Minibinder variants against 3-oxoacyl-(ACP) reductase

The target was 3-oxoacyl-(ACP) reductase from Hyphomicrobiales: MAIVTGGARGIGFAIARKLSDDGAAVVIIDRDADALGSARMRIGADRPLLTAMADVSSAADMERVAAEALAAFGSIDVLCPNAAIFDSAPLDTMEEALWDRLMSVNLKGVFLAVKACLPAMKRQRYGRIVASSSITGNRTAIAGMAHYASTKAGINGFVRAAALELASFGISVNAVEPGHVMTEGAGPMYDAEFKAAVEAYIPLGRFASPADIAEAVTFLASERAGYITGQTLTVDGGLTLREYPAGYPKSTA

The starting binder was: MFEEFKAILEKYKDSDDAAAVRKDYSALLRKMMKELKESGNYTDDNVMGVQGLFETAVMQYVNR

This is the structural model for those sequences.
């Protein structure tokens, strides 16, 4: 049985779908009721699935959803904290409320999801926690995203500390660090010139699909990953390895 | 330029018309590239910075 936050679309939906295809009962958490309805239809009525509208920055909401998951499916074996929001602002004009909002969803939301699942995972003496981090803040950065980068770097710190604390309970804690991902929502927004420019920077020559990220997540969530804990796996098509970016249009490094 | 992408996001905050948002975002991206060229600042680093801002704006809209 698996819980996926931000599971109604994009990477989160790909994770939830892969887990369902692998035979898991899945609980999809999202704040968007319409997206939850669409996700239910896309997975299919004959698959064990619960959708829950919840705010990951609410301890009460996360406790409620964990209780609902246990009532429906009897265990919590896998948790994929994936919910996140995005924003950008110059550092000198960035509003404190905006900073706090990103911290609450992207970082505190991971903590609250884990905290809500721990009573079950400890009782079971089994758990797989695989968080969605990013290359942003861990490998590289984007100007104007200091708050977002801080939340994603914070996830990697959380992963290391939680892995040490939870290991004696048979619980592993890892993260993935996606690069550029072509989601169903984002893909139509990109024109061909922009897509080509980004793909030229990626050694594997293409954006990741949501499925590419889900494969890494579900491997780390699997029994086969039983000796892996406290790790963060970059899934970026080689983007962050280069000393000289390939594909600068008119200049070469 | 952050403010210009945010103004577009606010204009469409209650809308599902992704094609309209894409049109406005793409027009703003082209405007910013033109401004780099006209100011003599059309360097690889500045172009990549504008591309990153555009991608971030798309992610804000899609995940709103």
């Amino acid at each position: 049985m698996a819980i996926v936050t931000g599971g109604a679309r994009g990477i989160g939906f790909a994770i939830a779908r892969k887990l369902s295809d692998d035979g898991a009962a899945v609980v999809i958490i999202d704040r968007d009721a319409d997206a939850l309805g669409s996700a239910r239809m896309r997975i299919g009525a004959d698959r064990p699935l619960l959708t829950a509208m919840a705010d990951v920055s609410s301890a009460a909401d996360m406790e409620r959803v964990a209780a609902e998951a246990l009532a429906a499916f009897g265990s919590i074996d896998v948790l994929c904290p994936n919910a996140a929001i995005f924003d950008s602002a110059p550092l000198d004009t960035m509003e404190e409320a905006l900073w706090d909002r990103l911290m609450s969803v992207n970082l505190k939301g991971v903590f609250l999801a884990v905290k809500a699942c721990l009573p079950a995972m400890k009782r079971q003496r089994y758990g797989r926690i695989v968080a969605s981090s990013s290359i942003t803040g861990n490998r590289t950065a984007i100007a104007g995203m200091a708050h977002y980068a801080s939340t994603k770097a914070g996830i990697n710190g959380f992963v290391r500390a939680a892995a040490l604390e939870l290991a004696s309970f048979g619980i592993s804690v890892n993260a993935v660090e996606p690069g550029h991902v072509m989601t169903e929502g984002a893909g139509p927004m990109y024109d061909a010139e922009f897509k080509a420019a980004v793909e030229a920077y990626i050694p594997l020559g293409r954006f990741a699909s949501p499925a590419d990220i889900a494969e890494a997540v579900t491997f780390l969530a699997s029994e086969r990953a039983g000796y892996i804990t406290g790790q963060t796996l970059t899934v970026d098509g080689g983007l962050t390895l280069r000393e000289y970016p390939a594909g600068y249009p008119k200049s070469t490094a | 330029m952050f403010e210009e992408f945010k103004a577009i996001l606010e204009k469409y905050k209650d809308s599902d018309d992704a094609a309209a948002v894409r049109k406005d975002y793409s027009a703003l991206l082209r405007k910013m590239m033109k401004e780099l060229k006209e100011s003599g600042n059309y360097t690889d680093d500045n172009v990549m910075g504008v591309q990153g801002l555009f991608e971030t704006a798309v992610m804000q809209y899609v995940n709103r």

All structures and binding changes were predicted by computer, not measured in the lab.

The first variant was R22->F + D45->I. Binder R22, on helix 2, hydrogen-bonded to the target's P188 backbone and lay against M189, while binder D45, on helix 3, had no steady partner. The pair was expected to weaken binding. No reliable complex emerged. Phenylalanine cannot supply arginine's hydrogen bond, which may have mattered, but neither replacement was tested alone.

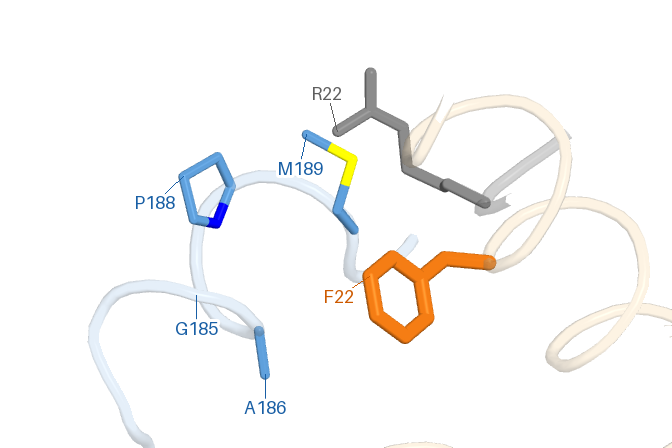
R22->F near target P188 and M189, with the old side chain gray, the new one orange and target residues blue. The close-ups each come from a single predicted structure, whose polar contacts are dashed; the description keeps to bonds found in a majority of the models.

F54->I + V62->L altered helix 3, where F54 touched target Y190 and F194, and V62 touched target G185 and A186. The variant was expected to fall short of the starting design in binding. Its placement was uncertain, so no contacts explained the loss.

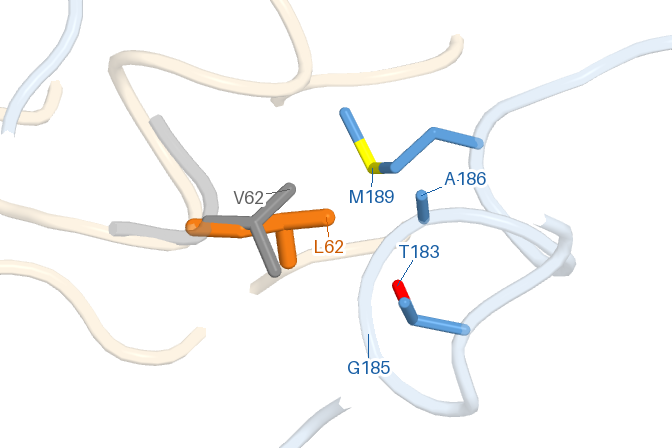
V62->L laid onto the earlier design's pose, near target G185 and A186.

G49->Q added a side chain at a helix 3 position with no steady target contact. Predicted engagement improved greatly, and this became the working design. Q49 hydrogen-bonded to the backbone of target A141 and A143 and rested against I142. Binder L29 and D44 also gained contacts with target F194 and Y201, respectively, while binder N63 left target F86. The amide probably anchored the helix by pairing with exposed backbone groups in the target loop.

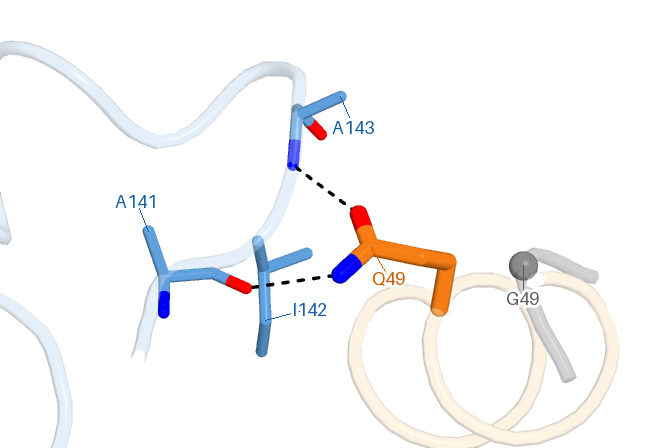
G49->Q beside target A141, I142 and A143.

In K6->T + Y25->F, the original lysine on helix 1 formed a salt bridge with target D87 and a hydrogen bond to the S88 backbone, and the tyrosine on helix 2 touched target M189. The pair was expected to leave binding about as it was, and was not kept. T6 had no steady partner, while F25 still met M189. Neither the lysine's bonds nor the tyrosine's hydroxyl seemed essential.

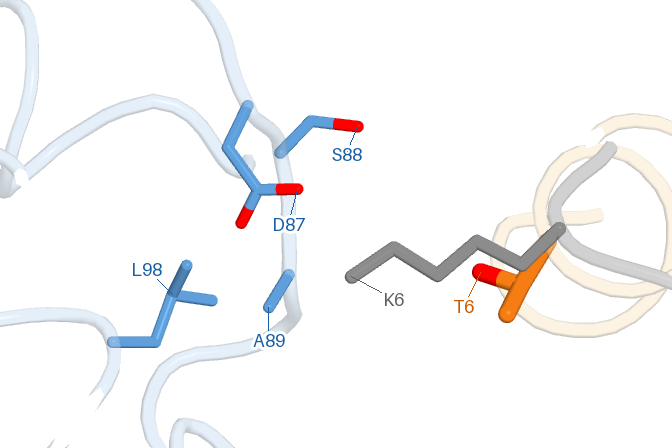
K6->T near target D87 and S88.

Q49->K + F54->G replaced the glutamine bonded to target A141 and A143 and the ring against target Y190 and F194. The variant was expected to bind far less well than the working design, and could not be placed reliably. Lysine's side chain cannot accept hydrogen bonds as an amide does, and glycine removes packing and favors helices poorly, so either could have contributed.

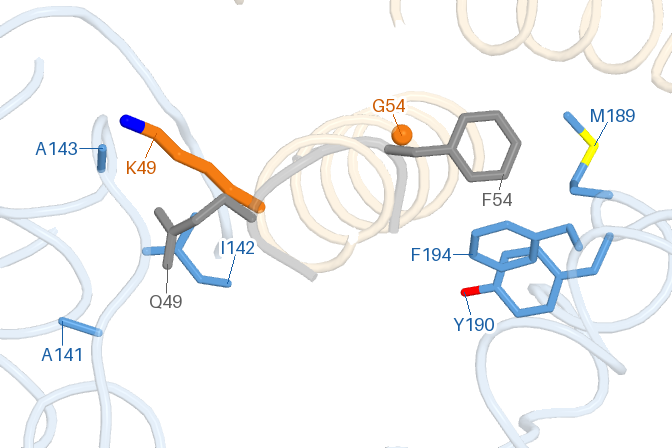
Q49->K + F54->G laid onto the earlier design's pose, near target A141, A143, Y190 and F194.

K6->L + Q51->W changed the lysine bonded to target D87 and S88 and a helix 3 glutamine lying against target F194, V198 and Y201. Modelled engagement dropped sharply. L6 only grazed S88, W51 touched target F194 and A197, and binder D44 lost its hydrogen bond to Y201. Since losing K6 had been tolerated earlier, a poorly fitting tryptophan was the likelier cause, though it was not isolated.

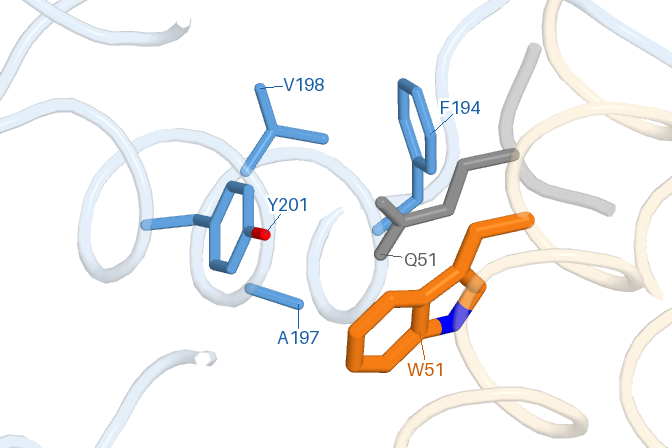
Q51->W beside target F194, A197, V198 and Y201.

F54->I was then tried alone, replacing the ring that met target Y190 and F194. It was expected to weaken binding greatly, and gave no dependable complex. With its binder neighbors unchanged, the smaller, branched side chain probably covered too little of this aromatic patch.

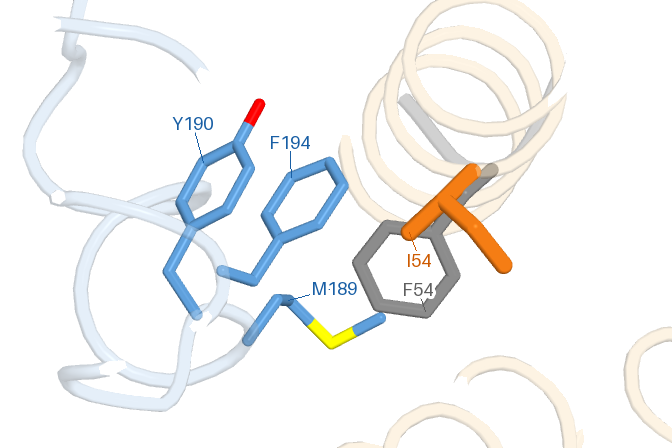
F54->I near target M189, Y190 and F194.

V47->A + V62->M replaced two helix 3 valines, which touched target Y201 and G185, respectively. The variant was expected to fall far below the working design in binding. Its position on the target was unresolved. Alanine may have offered Y201 too little surface, or methionine may have crowded the loop at G185.

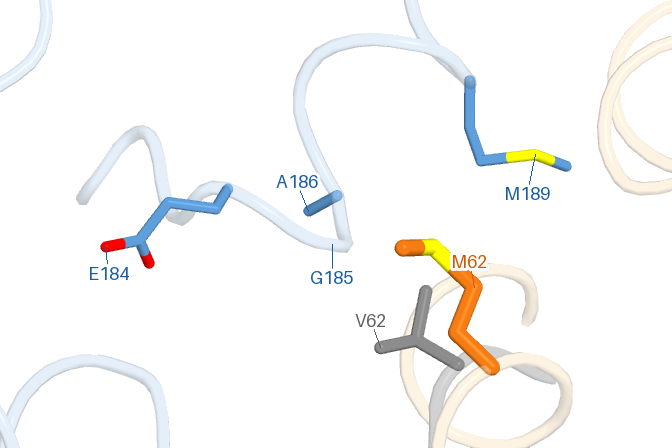
V62->M laid onto the earlier design's pose, near target G185 and A186.

D44->S shortened a helix 3 residue that hydrogen-bonded to target Y201 and also touched P245 and A246. The predicted effect on engagement was a large reduction. No trustworthy pose resulted, but serine plausibly lacked the reach and charge that made aspartate a good partner for the tyrosine.

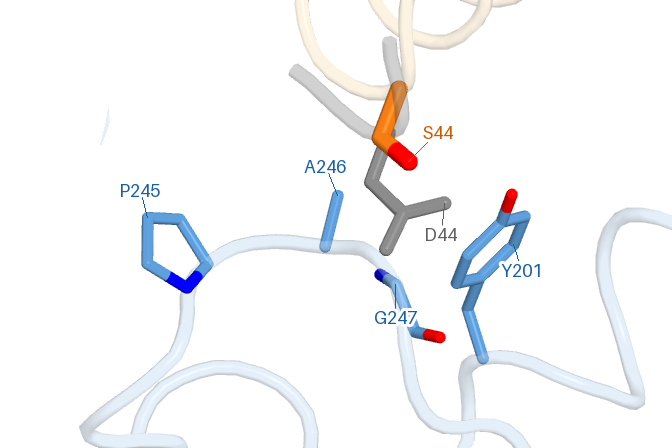
D44->S near target Y201, P245 and A246.

D45->Q + M59->Y changed two helix 3 residues, the aspartate brushing target P245 and the methionine resting on target F86. The pair was expected to weaken binding severely, and the new contacts could not be established. A rigid tyrosine might have fitted F86 less well than a flexible methionine, although position 45 could also have been responsible.

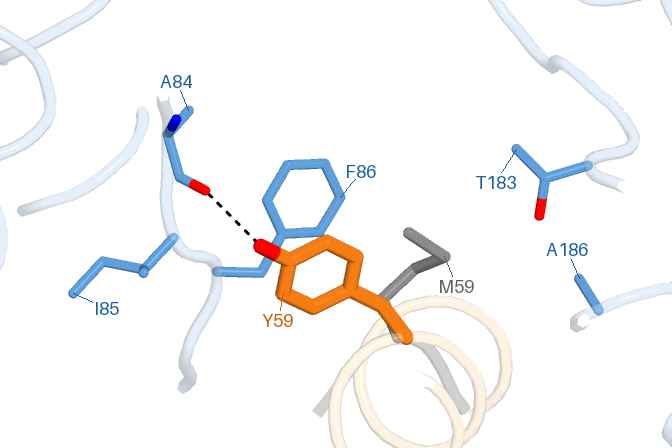
M59->Y near target F86, T183 and A186.

V58->L enlarged a helix 3 side chain seated among target A186, M189 and Y190. The variant was expected to trail the working design in binding by a wide margin. It had no reliable placement. So large a loss from one added carbon suggested a tight site suited to valine's shape.

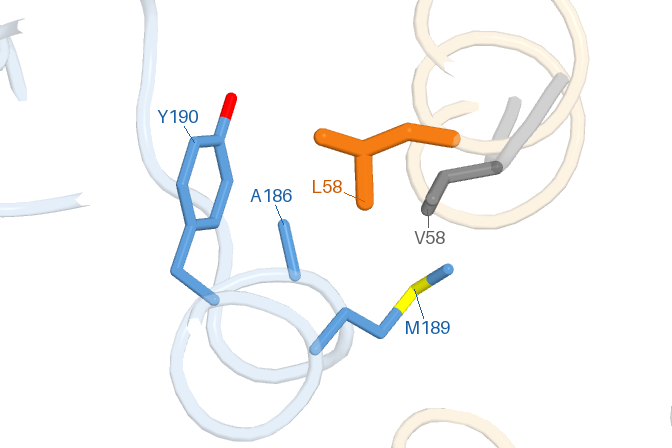
V58->L beside target A186, M189 and Y190.

D45->V + Q49->V replaced the aspartate at the edge of target P245 and the glutamine bonded to target A141 and A143. Computed engagement was much reduced. V45 made no steady contact, V49 touched A143 without hydrogen bonds, and binder D44 and V47 lost target Y201. This fitted an anchoring role for Q49, without excluding an effect at position 45.

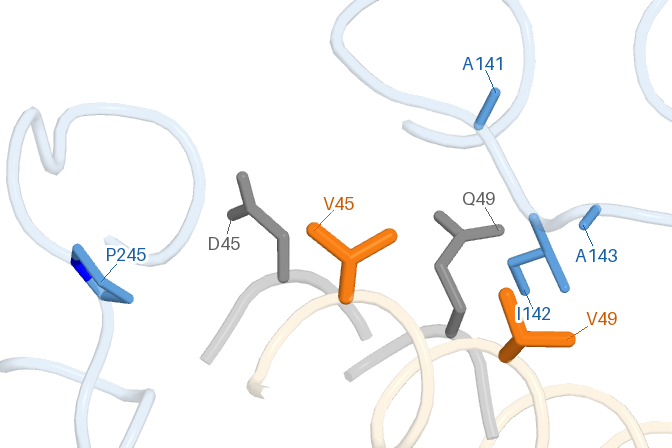
D45->V + Q49->V near target A141, I142, A143 and P245.

L53->M changed a helix 3 leucine that lay against target I142. It was expected to weaken binding. M53 scarcely reached I142, and binder D44 and V47 again lost target Y201. Leucine's branched end probably seated the helix better against the loop.

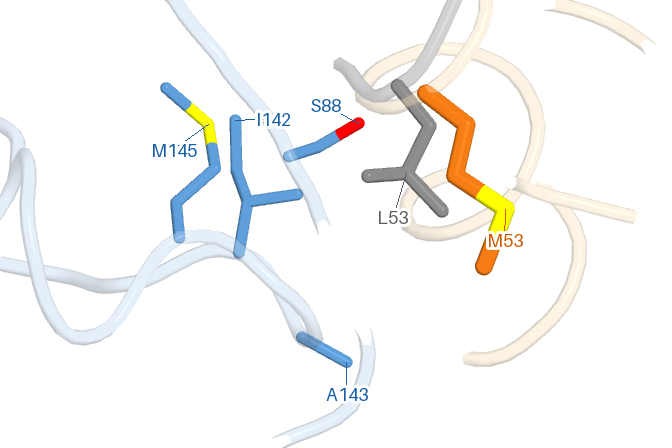
L53->M near target I142, A143 and M145.

L29->Y + F54->I changed residues on helices 2 and 3 that both touched target F194, with F54 also meeting target Y190. The variant was expected to surpass the working design in binding, and took its place. Both new side chains met F194. Binder A18, R22 and S26 gained contacts with target M189, Y190 and D191, respectively, while binder K6 lost its polar bonds and Y25 left target M189. Because F54->I alone had been very unfavorable, the tyrosine probably compensated, supplying from helix 2 the aromatic bulk removed from helix 3.

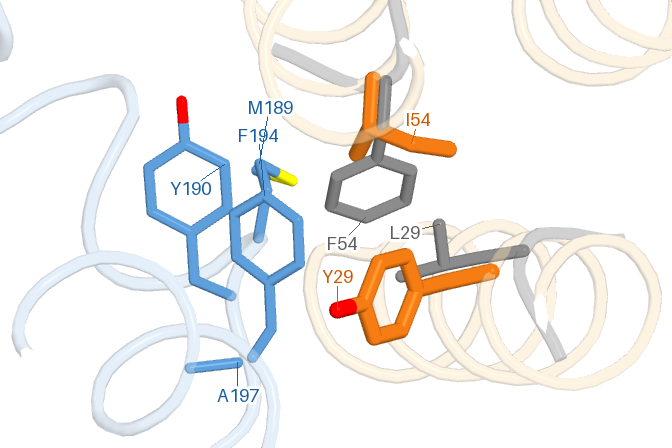
L29->Y + F54->I near target Y190, F194 and A197.

F5->L + E55->L replaced a helix 1 residue that grazed target S88 and a helix 3 glutamate that hydrogen-bonded to target H180 and touched Y190 and F194. Predicted engagement improved, and both replacements were kept. L5 still only grazed S88. L55 gave up the hydrogen bond but retained those neighbors and reached target V198 and F207. This largely nonpolar pocket probably suited leucine better than a charged group, although the two replacements were not separated.

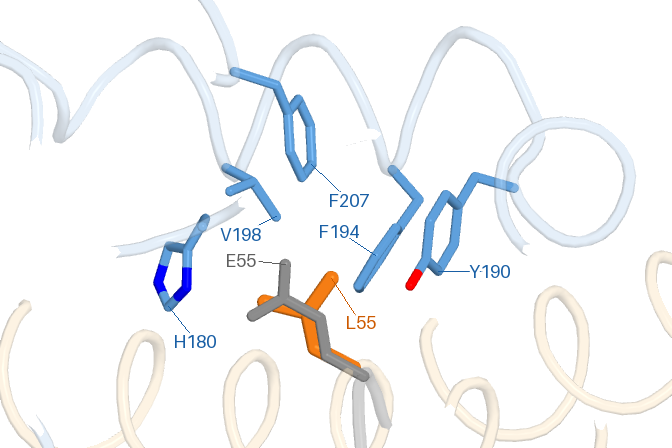
E55->L among target H180, Y190, F194, V198 and F207.

The best design overall carried F5->L + L29->Y + G49->Q + F54->I + E55->L and was predicted to bind far better than the start: MFEELKAILEKYKDSDDAAAVRKDYSALYRKMMKELKESGNYTDDNVMQVQGLILTAVMQYVNR

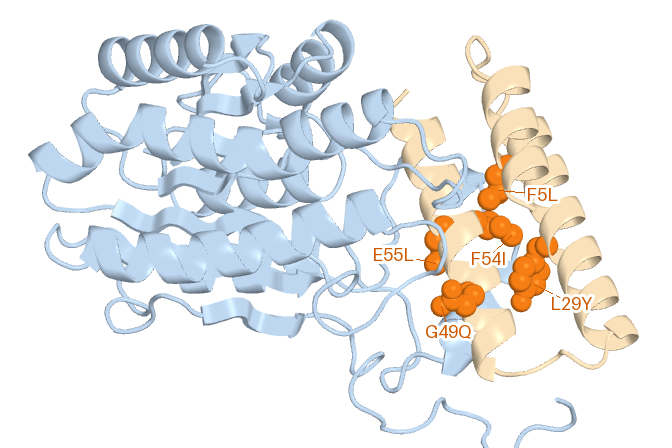
The final complex, with the target pale blue, the binder pale orange and side chains differing from the start as orange spheres.

The predictions favored an interface carried by binder helix 3 and supported by helix 2. The preferred polar anchors were glutamine at 49, for the backbone of target A141 and A143, and aspartate at 44, for target Y201. Nonpolar side chains needed the appropriate shape: leucine at 53 against target I142, valine at 58 among target A186, M189 and Y190, and probably leucine at 55 toward target V198 and F207. Target F194 appeared to want an aromatic partner, either binder F54 or binder Y29 together with I54. The binder's K6 salt bridge seemed dispensable.

The predictions argued against serine at 44, methionine at 53, leucine at 58, and isoleucine at 54 without Y29. On the weaker evidence of paired replacements, they also discouraged replacing binder R22, D45 or Q49, shrinking V47, or adding bulk at 51, 59 or 62.